User: My target is an SCP2 domain-containing protein from Bacillus, possibly just one domain of it. Where does my 79-residue minibinder sit on it?

Target: MKENLLAMQAACRDRTHIWPLLPLQPVHVLLEGEGESWLLVISDQGVQLSNRHTDHWHLRLRGGVEPLLEGRGQLRLYERMGAVEVAGFYRVKLWFESFLWLCRPYYETSGTA

Starting binder: SPVTIATTQKVLQERFFAPATEAEFSEEGRKELRRKNLKVVNALDEKAKKELAVAKDPAARRGLIAARGILAPLQRALQ

Structure prediction before any mutation:
């Protein structure tokens, strides 16, 4: 999980077209995977990562989050299938699905970068 | 008012990060919120498209292209 989150942090820093989607006030997204938990603090300063526990979050994803971080699925579909449990504000969930897509890893598919 | 990175960000802040409302707690309210968000995003993208068609300034063009790049994933998610 950490490697994928570091890639997300780098994408958010380097891909300037993402910057208008960044919240002006910090948004807390808690990711709970198999045996580990990560807090994302997302703002116009980028993505900050913490493995500290918190009761303060706007959105929580619990379950198979790794495929979403890798750009291999849609949050709404994974929630509907029961692969990921989502709690928190509905507007933040809608936003985070687009944020995941914009931050996805770019895979080499045709030799063009 | 023209579409810029700043005005796009302002619209998105209002739509996604304003305090929760009663609408977010029912299935009917969630569907209506999604529909309204899609309308706002579509209107902003349509305005950006029209402005890009006549924009000459390279910085203005880059801002419009960037705004459209953000709006497209939102349109997909909100449908």
């Amino acid at each position: 999980m950490k490697e994928n989150l570091l890639a997300m942090q780098a994408a958010c820093r380097d891909r300037t077209h993402i910057w208008p989607l960044l919240p002006l006030q910090p948004v807390h997204v808690l990711l709970e995977g198999e045996g580990e938990s990560w807090l994302l603090v997302i703002s116009d300063q980028g993505v900050q990562l913490s493995n500290r526990h918190t009761d303060h979050w706007h959105l929580r994803l619990r379950g198979g989050v790794e495929p979403l971080l890798e750009g291999r699925g849609q949050l709404r579909l994974y929630e509907r299938m029961g692969a990921v449990e989502v709690a928190g504000f509905y507007r933040v969930k809608l936003w985070f699905e687009s944020f995941l897509w914009l931050c996805r890893p770019y895979y080499e598919t045709s030799g063009t970068a | 008012s023209p579409v810029t990175i700043a005005t796009t960000q302002k619209v998105l802040q209002e739509r996604f990060f304003a305090p929760a409302t009663e609408a977010e707690f029912s299935e009917e309210g969630r569907k209506e919120l999604r529909r309204k968000n899609l309308k706002v995003v579509n209107a902003l993208d349509e305005k950006a498209k029209k402005e890009l068609a006549v924009a000459k300034d390279p910085a203005a063009r880059r801002g419009l292209i960037a705004a459209r790049g953000i709006l497209a994933p939102l349109q997909r998610a909100l449908q």

Model: It covers a mostly helical site formed largely by two stretches of the target, Thr16 to Val27 and Phe89 to Leu102. These offer nonpolar side chains such as Leu21, Leu94 and Trp95, alongside charged ones such as Arg91 and nearby Arg76. All structures and binding effects described here are computed predictions rather than measurements.

User: What does R30V do?

Model: Binder Arg30, in helix 2, lies against target Tyr90. The mutant ranks lower than the starting design, which remains the running best. The model cannot place it reliably, so its contacts are unknown. Valine may be too short to reach the tyrosine ring.

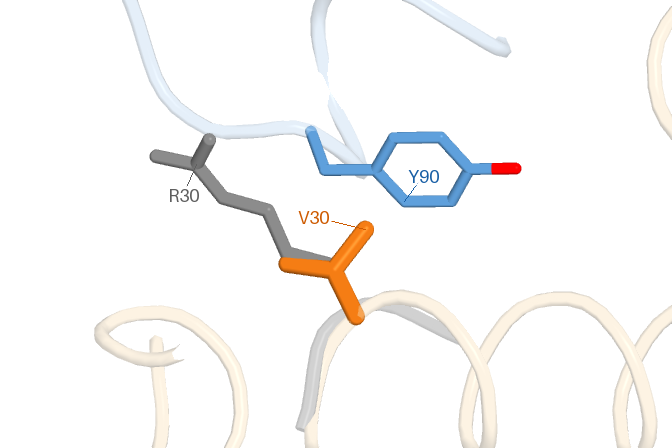
R30V is shown near target Tyr90, with the old side chain in gray, the new one in orange and the target in blue. Dashes in these pictures mark polar contacts in a single prediction; the discussion ignores those that don't recur across predictions.

User: And L33D, on the same helix?

Model: Binder Leu33 rests on target Arg91. Predicted affinity falls with aspartate, and no dependable bound arrangement emerges. An acid near arginine sounds attractive, but this spot may need leucine's nonpolar surface.

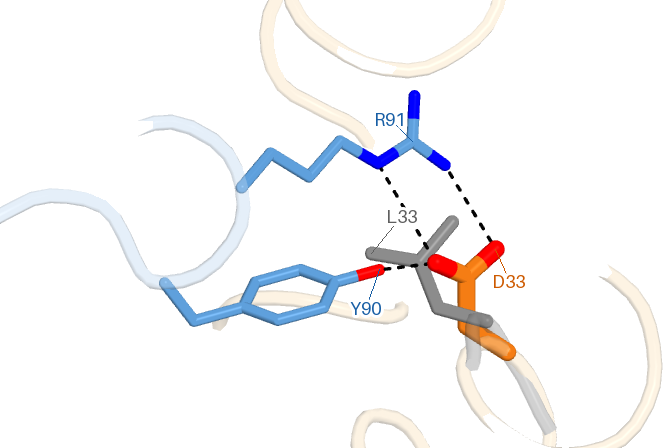
L33D is shown with target Tyr90 and Arg91.

User: How does E14D fare?

Model: Binder Glu14, in helix 1, only grazes target Arg91. The mutant ranks about the same and is not kept. Asp14 has no lasting contact, while binder Arg15 comes near target Arg91 and binder Leu33 meets target Tyr90. Position 14 seems peripheral.

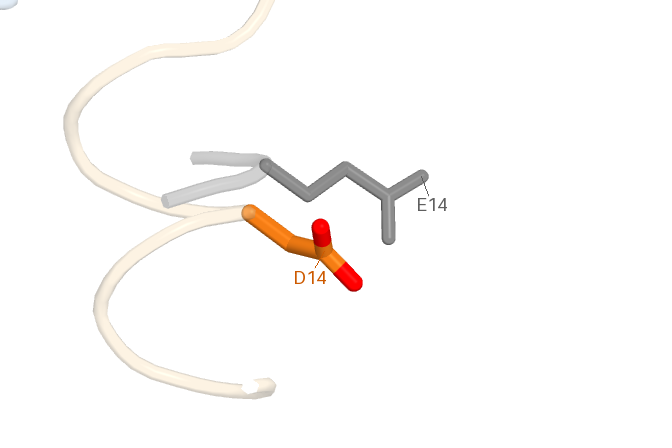
E14D is shown with no target residue near enough to draw.

User: What about L78Y?

Model: Binder Leu78, in helix 3, touches target Leu94. Predicted affinity is essentially unchanged, so leucine stays. Tyrosine touches the same residue, and binder Phe16 and Leu33 pick up some packing. The ring apparently fits without offering an advantage.

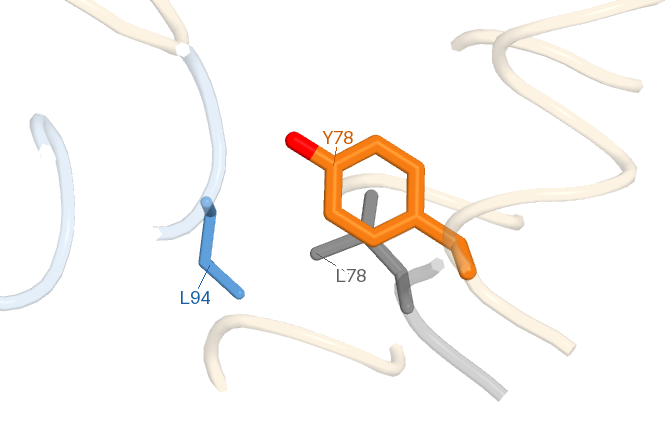
L78Y appears beside target Leu94.

User: What if P73T and A77V come together?

Model: Both are in helix 3, where binder Pro73 contacts target Ser98, Trp101 and Leu102, and binder Ala77 contacts target Glu97. This mutant is predicted to bind far better and becomes the running best.

Thr73 keeps proline's partners. Val77 spreads across target Leu94, Glu97 and Ser98, with a backbone hydrogen bond to target Arg76. Binder Arg34 gains a hydrogen bond to target Tyr90, though binder Leu74 and Leu78 lose some packing. Removing proline may steady the helix, and valine may fill more space, but neither change can be credited alone.

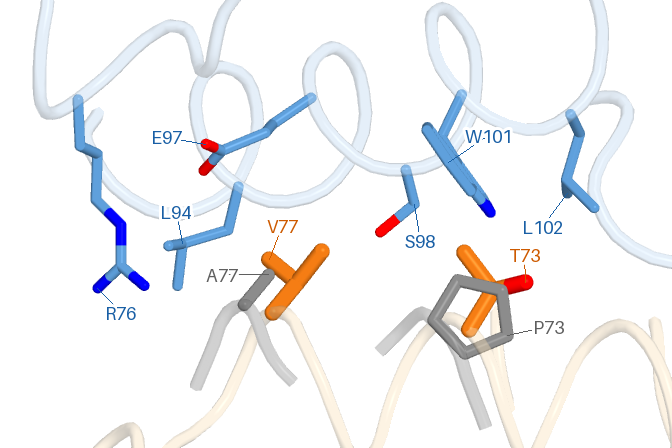
P73T and A77V are shown with target Arg76, Leu94, Glu97, Ser98, Trp101 and Leu102.

User: On that background, what does R30G do?

Model: Binder Arg30 still leans on target Tyr90, close to the like charge of target Lys93. The mutant is a far poorer predicted binder, with no trustworthy placement. As with valine, losing the long side chain probably costs the tyrosine contact, and glycine may also loosen the helix.

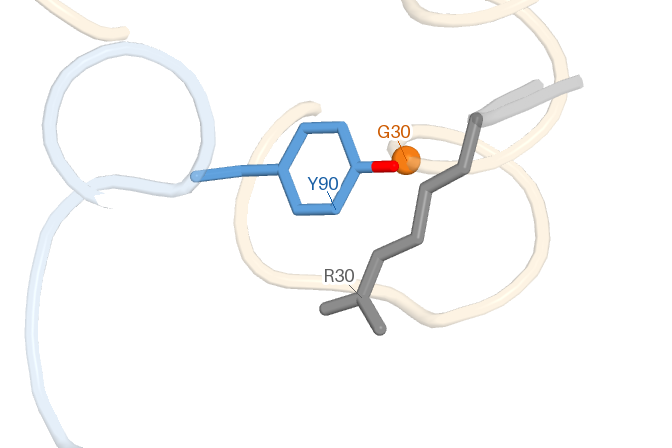
R30G appears next to target Tyr90.

User: And F16H?

Model: Binder Phe16, in helix 1, nestles against target Leu94 and Trp95. Predicted affinity falls sharply. The binder adopts a different pose, in which His16 has no consistent partner. A smaller, more polar ring seems a poor match for that hydrophobic patch.

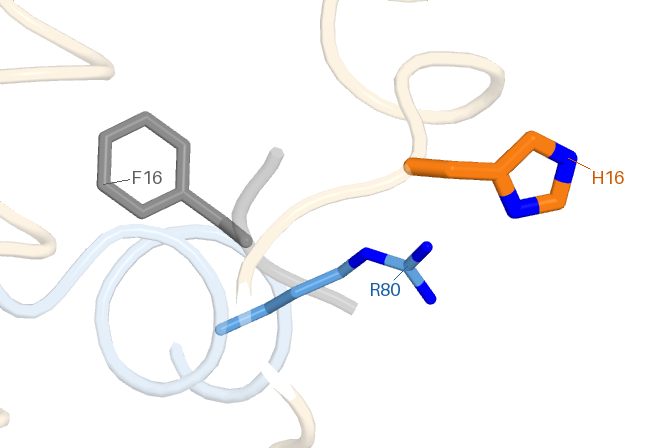
F16H is shown near target Arg80, with the old binder laid onto the new pose.

User: How about A18Q with V77L?

Model: Binder Ala18, in a loop, just brushes target Arg91, while binder Val77 covers target Leu94, Glu97 and Ser98. The pair ranks far lower than the running best. Gln18 makes a backbone hydrogen bond to target Arg91. Leu77 keeps the backbone bond to target Arg76 but lies only against Ser98. Leucine's shape may fit less well, although the effects of the two changes cannot be separated.

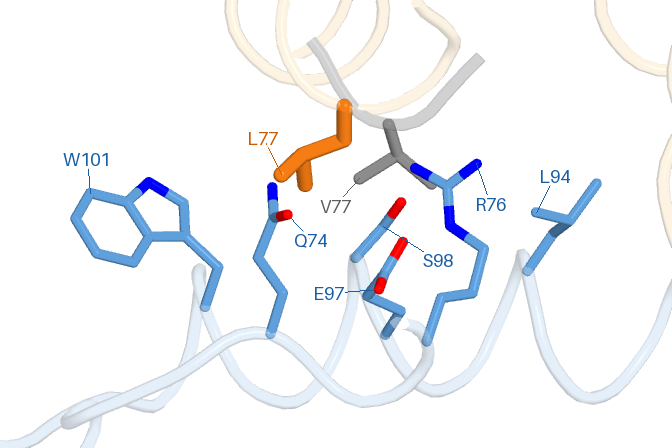
V77L is shown with target Gln74, Arg76, Leu94, Glu97, Ser98 and Trp101.

User: What happens with R34K?

Model: Binder Arg34, in helix 2, both touches and hydrogen-bonds to target Tyr90, near the positive charge of target Arg76. By the model, this mutant is much less likely to bind. Lysine remains near that like charge and loses both tyrosine interactions, which plausibly explains the drop.

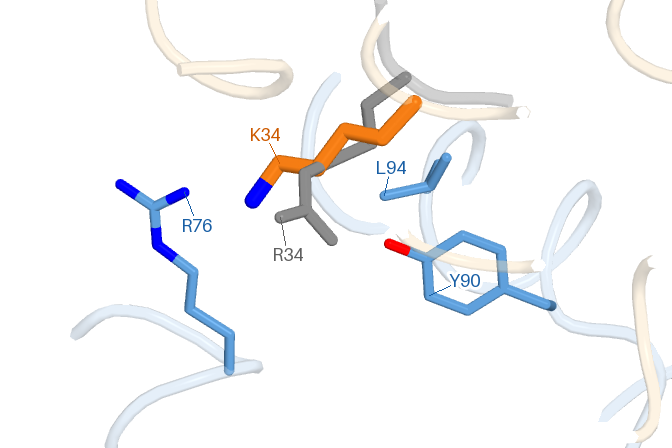
R34K appears among target Arg76, Tyr90 and Leu94.

User: And Q13N?

Model: Binder Gln13, in helix 1, sits against target Leu24 and hydrogen-bonds to its backbone. Predicted affinity rises greatly, making this the running best. Asn13 bonds to the backbones of target Leu22 and Leu24 and lies against Pro23 and Leu24. Binder Arg15 also gains a backbone hydrogen bond to target Arg91. Asparagine appears to fit this target loop more snugly.

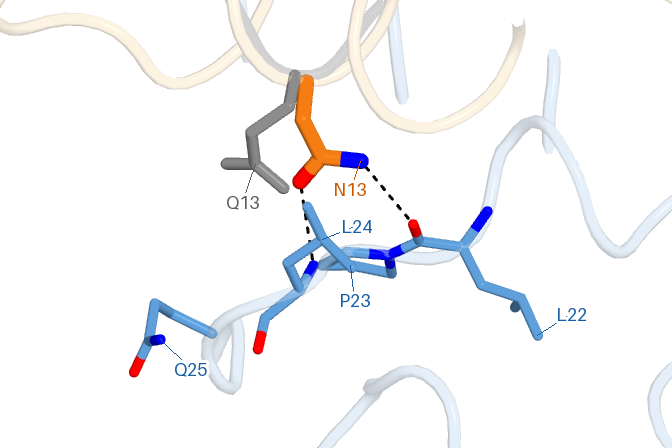
Q13N is shown with target Leu22, Pro23, Leu24 and Gln25.

User: What does L33E give?

Model: Binder Leu33 now contacts target Tyr90 and Arg91. The mutant is predicted to bind far worse. Glutamate keeps both contacts and adds a salt bridge to Arg91, while binder Arg15 loses its bond to that residue and packing grows elsewhere. These contacts do not readily explain the result. Taken with L33D, it suggests a cost to partly burying an acid here.

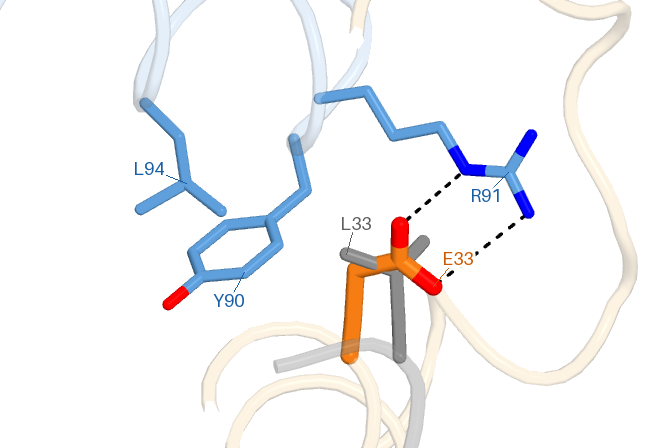
L33E appears with target Tyr90, Arg91 and Leu94.

User: How does N13W compare?

Model: Binder Asn13 holds the target loop through packing and hydrogen bonds to the Leu22 and Leu24 backbones. The mutant ranks about level, so asparagine is retained. Tryptophan gives up those bonds but covers target Pro23, Leu24 and Gln25. Broader packing may compensate for the lost polar contacts. Both residues also reach Pro23, which glutamine was missing just before its replacement.

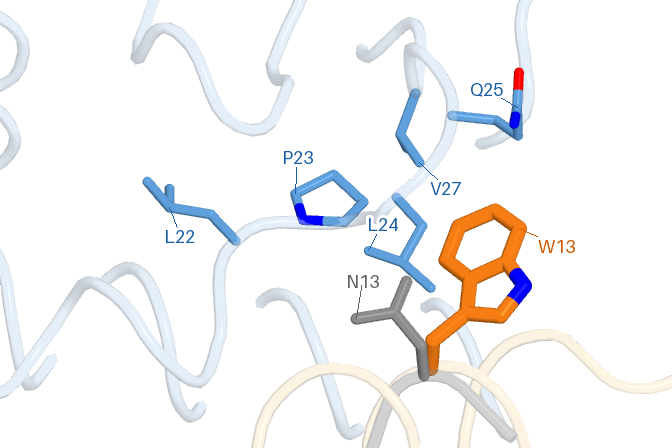
N13W is shown with target Leu22, Pro23, Leu24, Gln25 and Val27.

User: What about I70T?

Model: Binder Ile70, in helix 3, contacts target His17, Ile18, Pro20 and Leu102. The mutant is a better predicted binder and becomes the running best. Thr70 hydrogen-bonds to the backbone of target His17 and touches Pro20 and Leu21. Binder Ala66 reaches target Thr16, and binder Leu74 takes over from binder Leu12 against target Leu21. Threonine probably helps by supplying a hydroxyl while keeping some nonpolar surface.

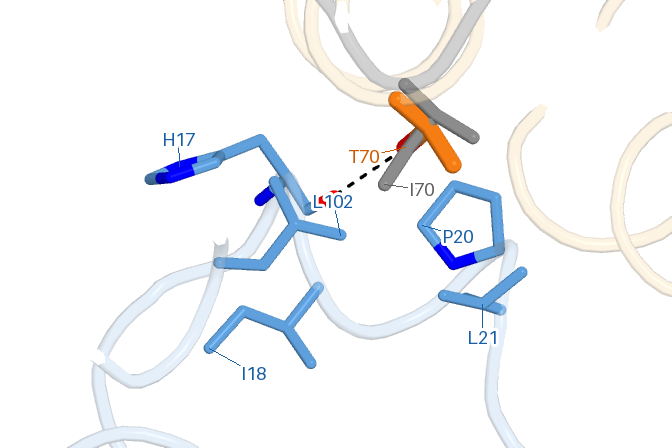
I70T appears with target His17, Ile18, Pro20, Leu21 and Leu102.

User: And E24K?

Model: Binder Glu24, in a loop, forms a salt bridge with target Arg91 and hydrogen bonds to the backbones of Tyr90 and Arg91. Predicted affinity falls steeply, and the model finds no convincing pose. Lysine presumably forfeits those bonds and repels the arginine.

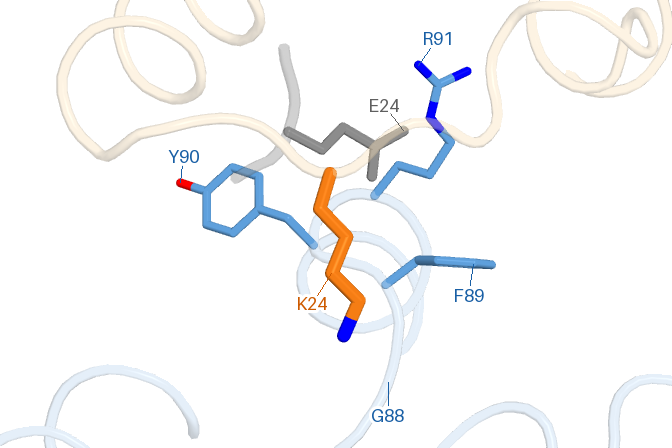
E24K is laid onto the earlier design's pose, beside target Gly88, Phe89, Tyr90 and Arg91.

User: What does L12V do?

Model: Binder Leu12, in helix 1, now only skims target Pro20 and Leu21. The mutant is predicted to bind about as well and is not carried forward. Val12 meets target Leu21 as binder Phe16 loses it, and binder Val77 regains target Leu94. These small shifts may cancel out.

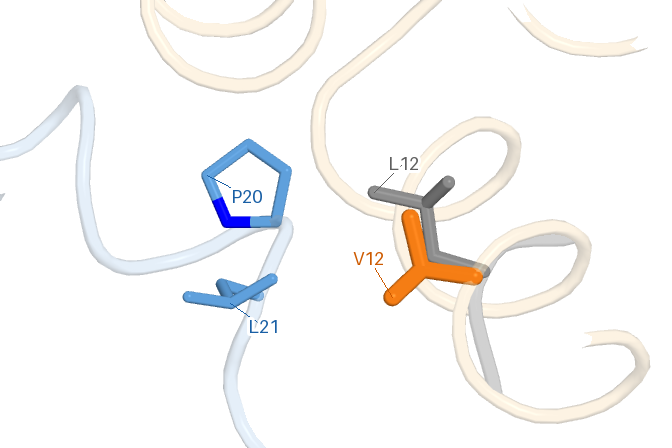
L12V is shown beside target Pro20 and Leu21.

User: How do F17Y and A66Q fare together?

Model: Binder Phe17, in a loop, lies among target Pro23, Val27, Val92 and Trp95. Binder Ala66, in helix 3, touches target Thr16 and His17. This mutant ranks lower. Tyr17 gains a hydrogen bond to target Trp95 but loses Val92, while Gln66 keeps alanine's partners. A hydroxyl may be unwelcome in those nonpolar surroundings, but either change could be responsible.

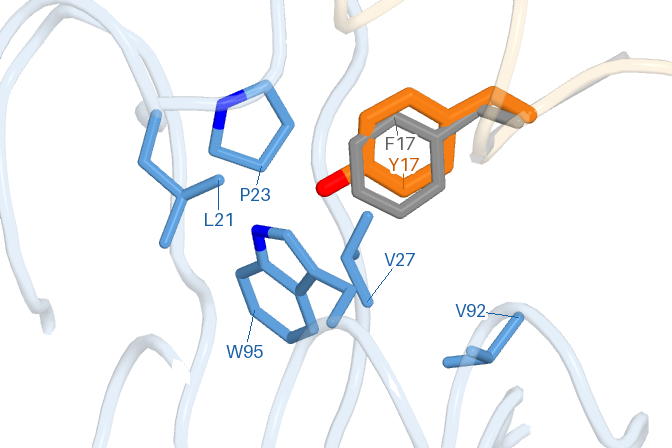
F17Y appears with target Leu21, Pro23, Val27, Val92 and Trp95.

User: And R34D?

Model: Binder Arg34 hydrogen-bonds to target Tyr90 and sits near target Arg76. Predicted affinity hardly moves, so the running best stands. Aspartate bonds to and touches Tyr90 and forms a salt bridge with target Arg76, while binder Glu24 loses its bond to the Tyr90 backbone. Arginine and aspartate both bond to the tyrosine and lysine does not, so that bond may matter more than charge.

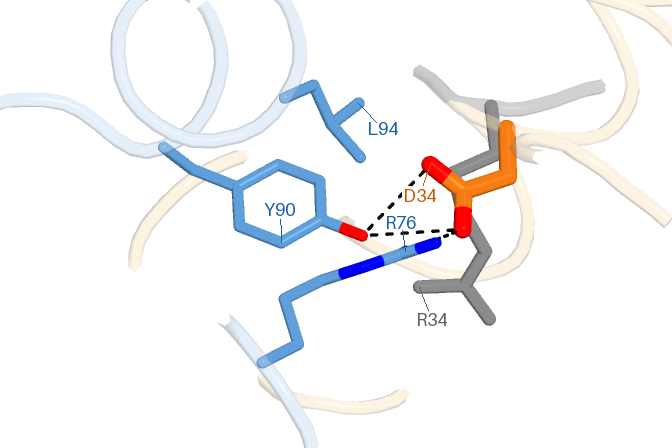
R34D is shown among target Arg76, Tyr90 and Leu94.

User: What about F16V with L78K?

Model: Binder Phe16 contacts target Leu21, Leu94 and Trp95, whereas binder Leu78 scarcely reaches Leu94. The mutant is a much poorer predicted binder. Val16 makes only a backbone hydrogen bond to target Arg91, Lys78 lies against target Leu94, and binder Phe17 trades target Pro23 and Val27 for Leu21. Losing the phenyl ring is a likely cause, given F16H, though L78K may contribute.

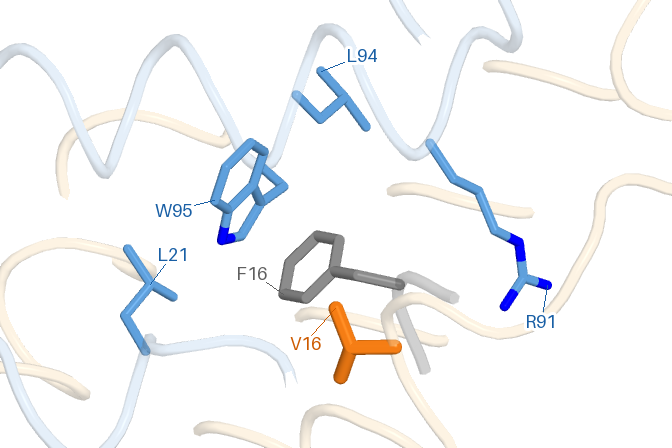
F16V appears with target Leu21, Arg91, Leu94 and Trp95.

User: Which design is best overall?

Model: The one carrying Q13N, I70T, P73T and A77V. It ranks far higher than the start, and its interface is predicted with confidence.

Its sequence: SPVTIATTQKVLNERFFAPATEAEFSEEGRKELRRKNLKVVNALDEKAKKELAVAKDPAARRGLIAARGTLATLQRVLQ

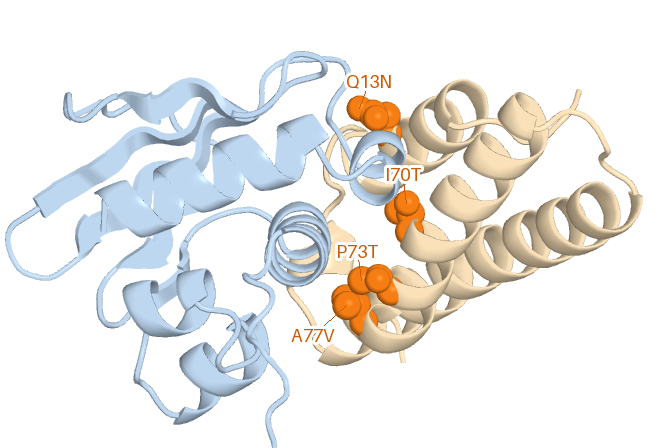
The whole final complex has the target in pale blue and the binder in pale orange, with side chains that differ from the start as orange spheres.

User: So what does this target want from a binder?

Model: The predictions favor a hydrophobic center, with binder Phe16 on target Leu21, Leu94 and Trp95, and Phe17 beside it. Around target Tyr90 and Arg91, they favor a binder with acidic Glu24, long Arg30, nonpolar Leu33, and arginine or aspartate at 34 to hydrogen-bond with the tyrosine.

Binder position 13 suits asparagine or tryptophan against the target's Pro23 loop. Along helix 3, the model prefers Thr70, bonded to the target backbone, and Thr73 paired with Val77. Binder positions 12, 14 and 78 tolerate the single changes tried.

The predictions argue against a binder with histidine at 16, lysine at 24 or 34, small residues at 30, or acids at 33. Val16, Tyr17 and Leu77 are suspect too, though each appears only alongside another change. A new salt bridge or hydrogen bond does not by itself ensure higher predicted affinity.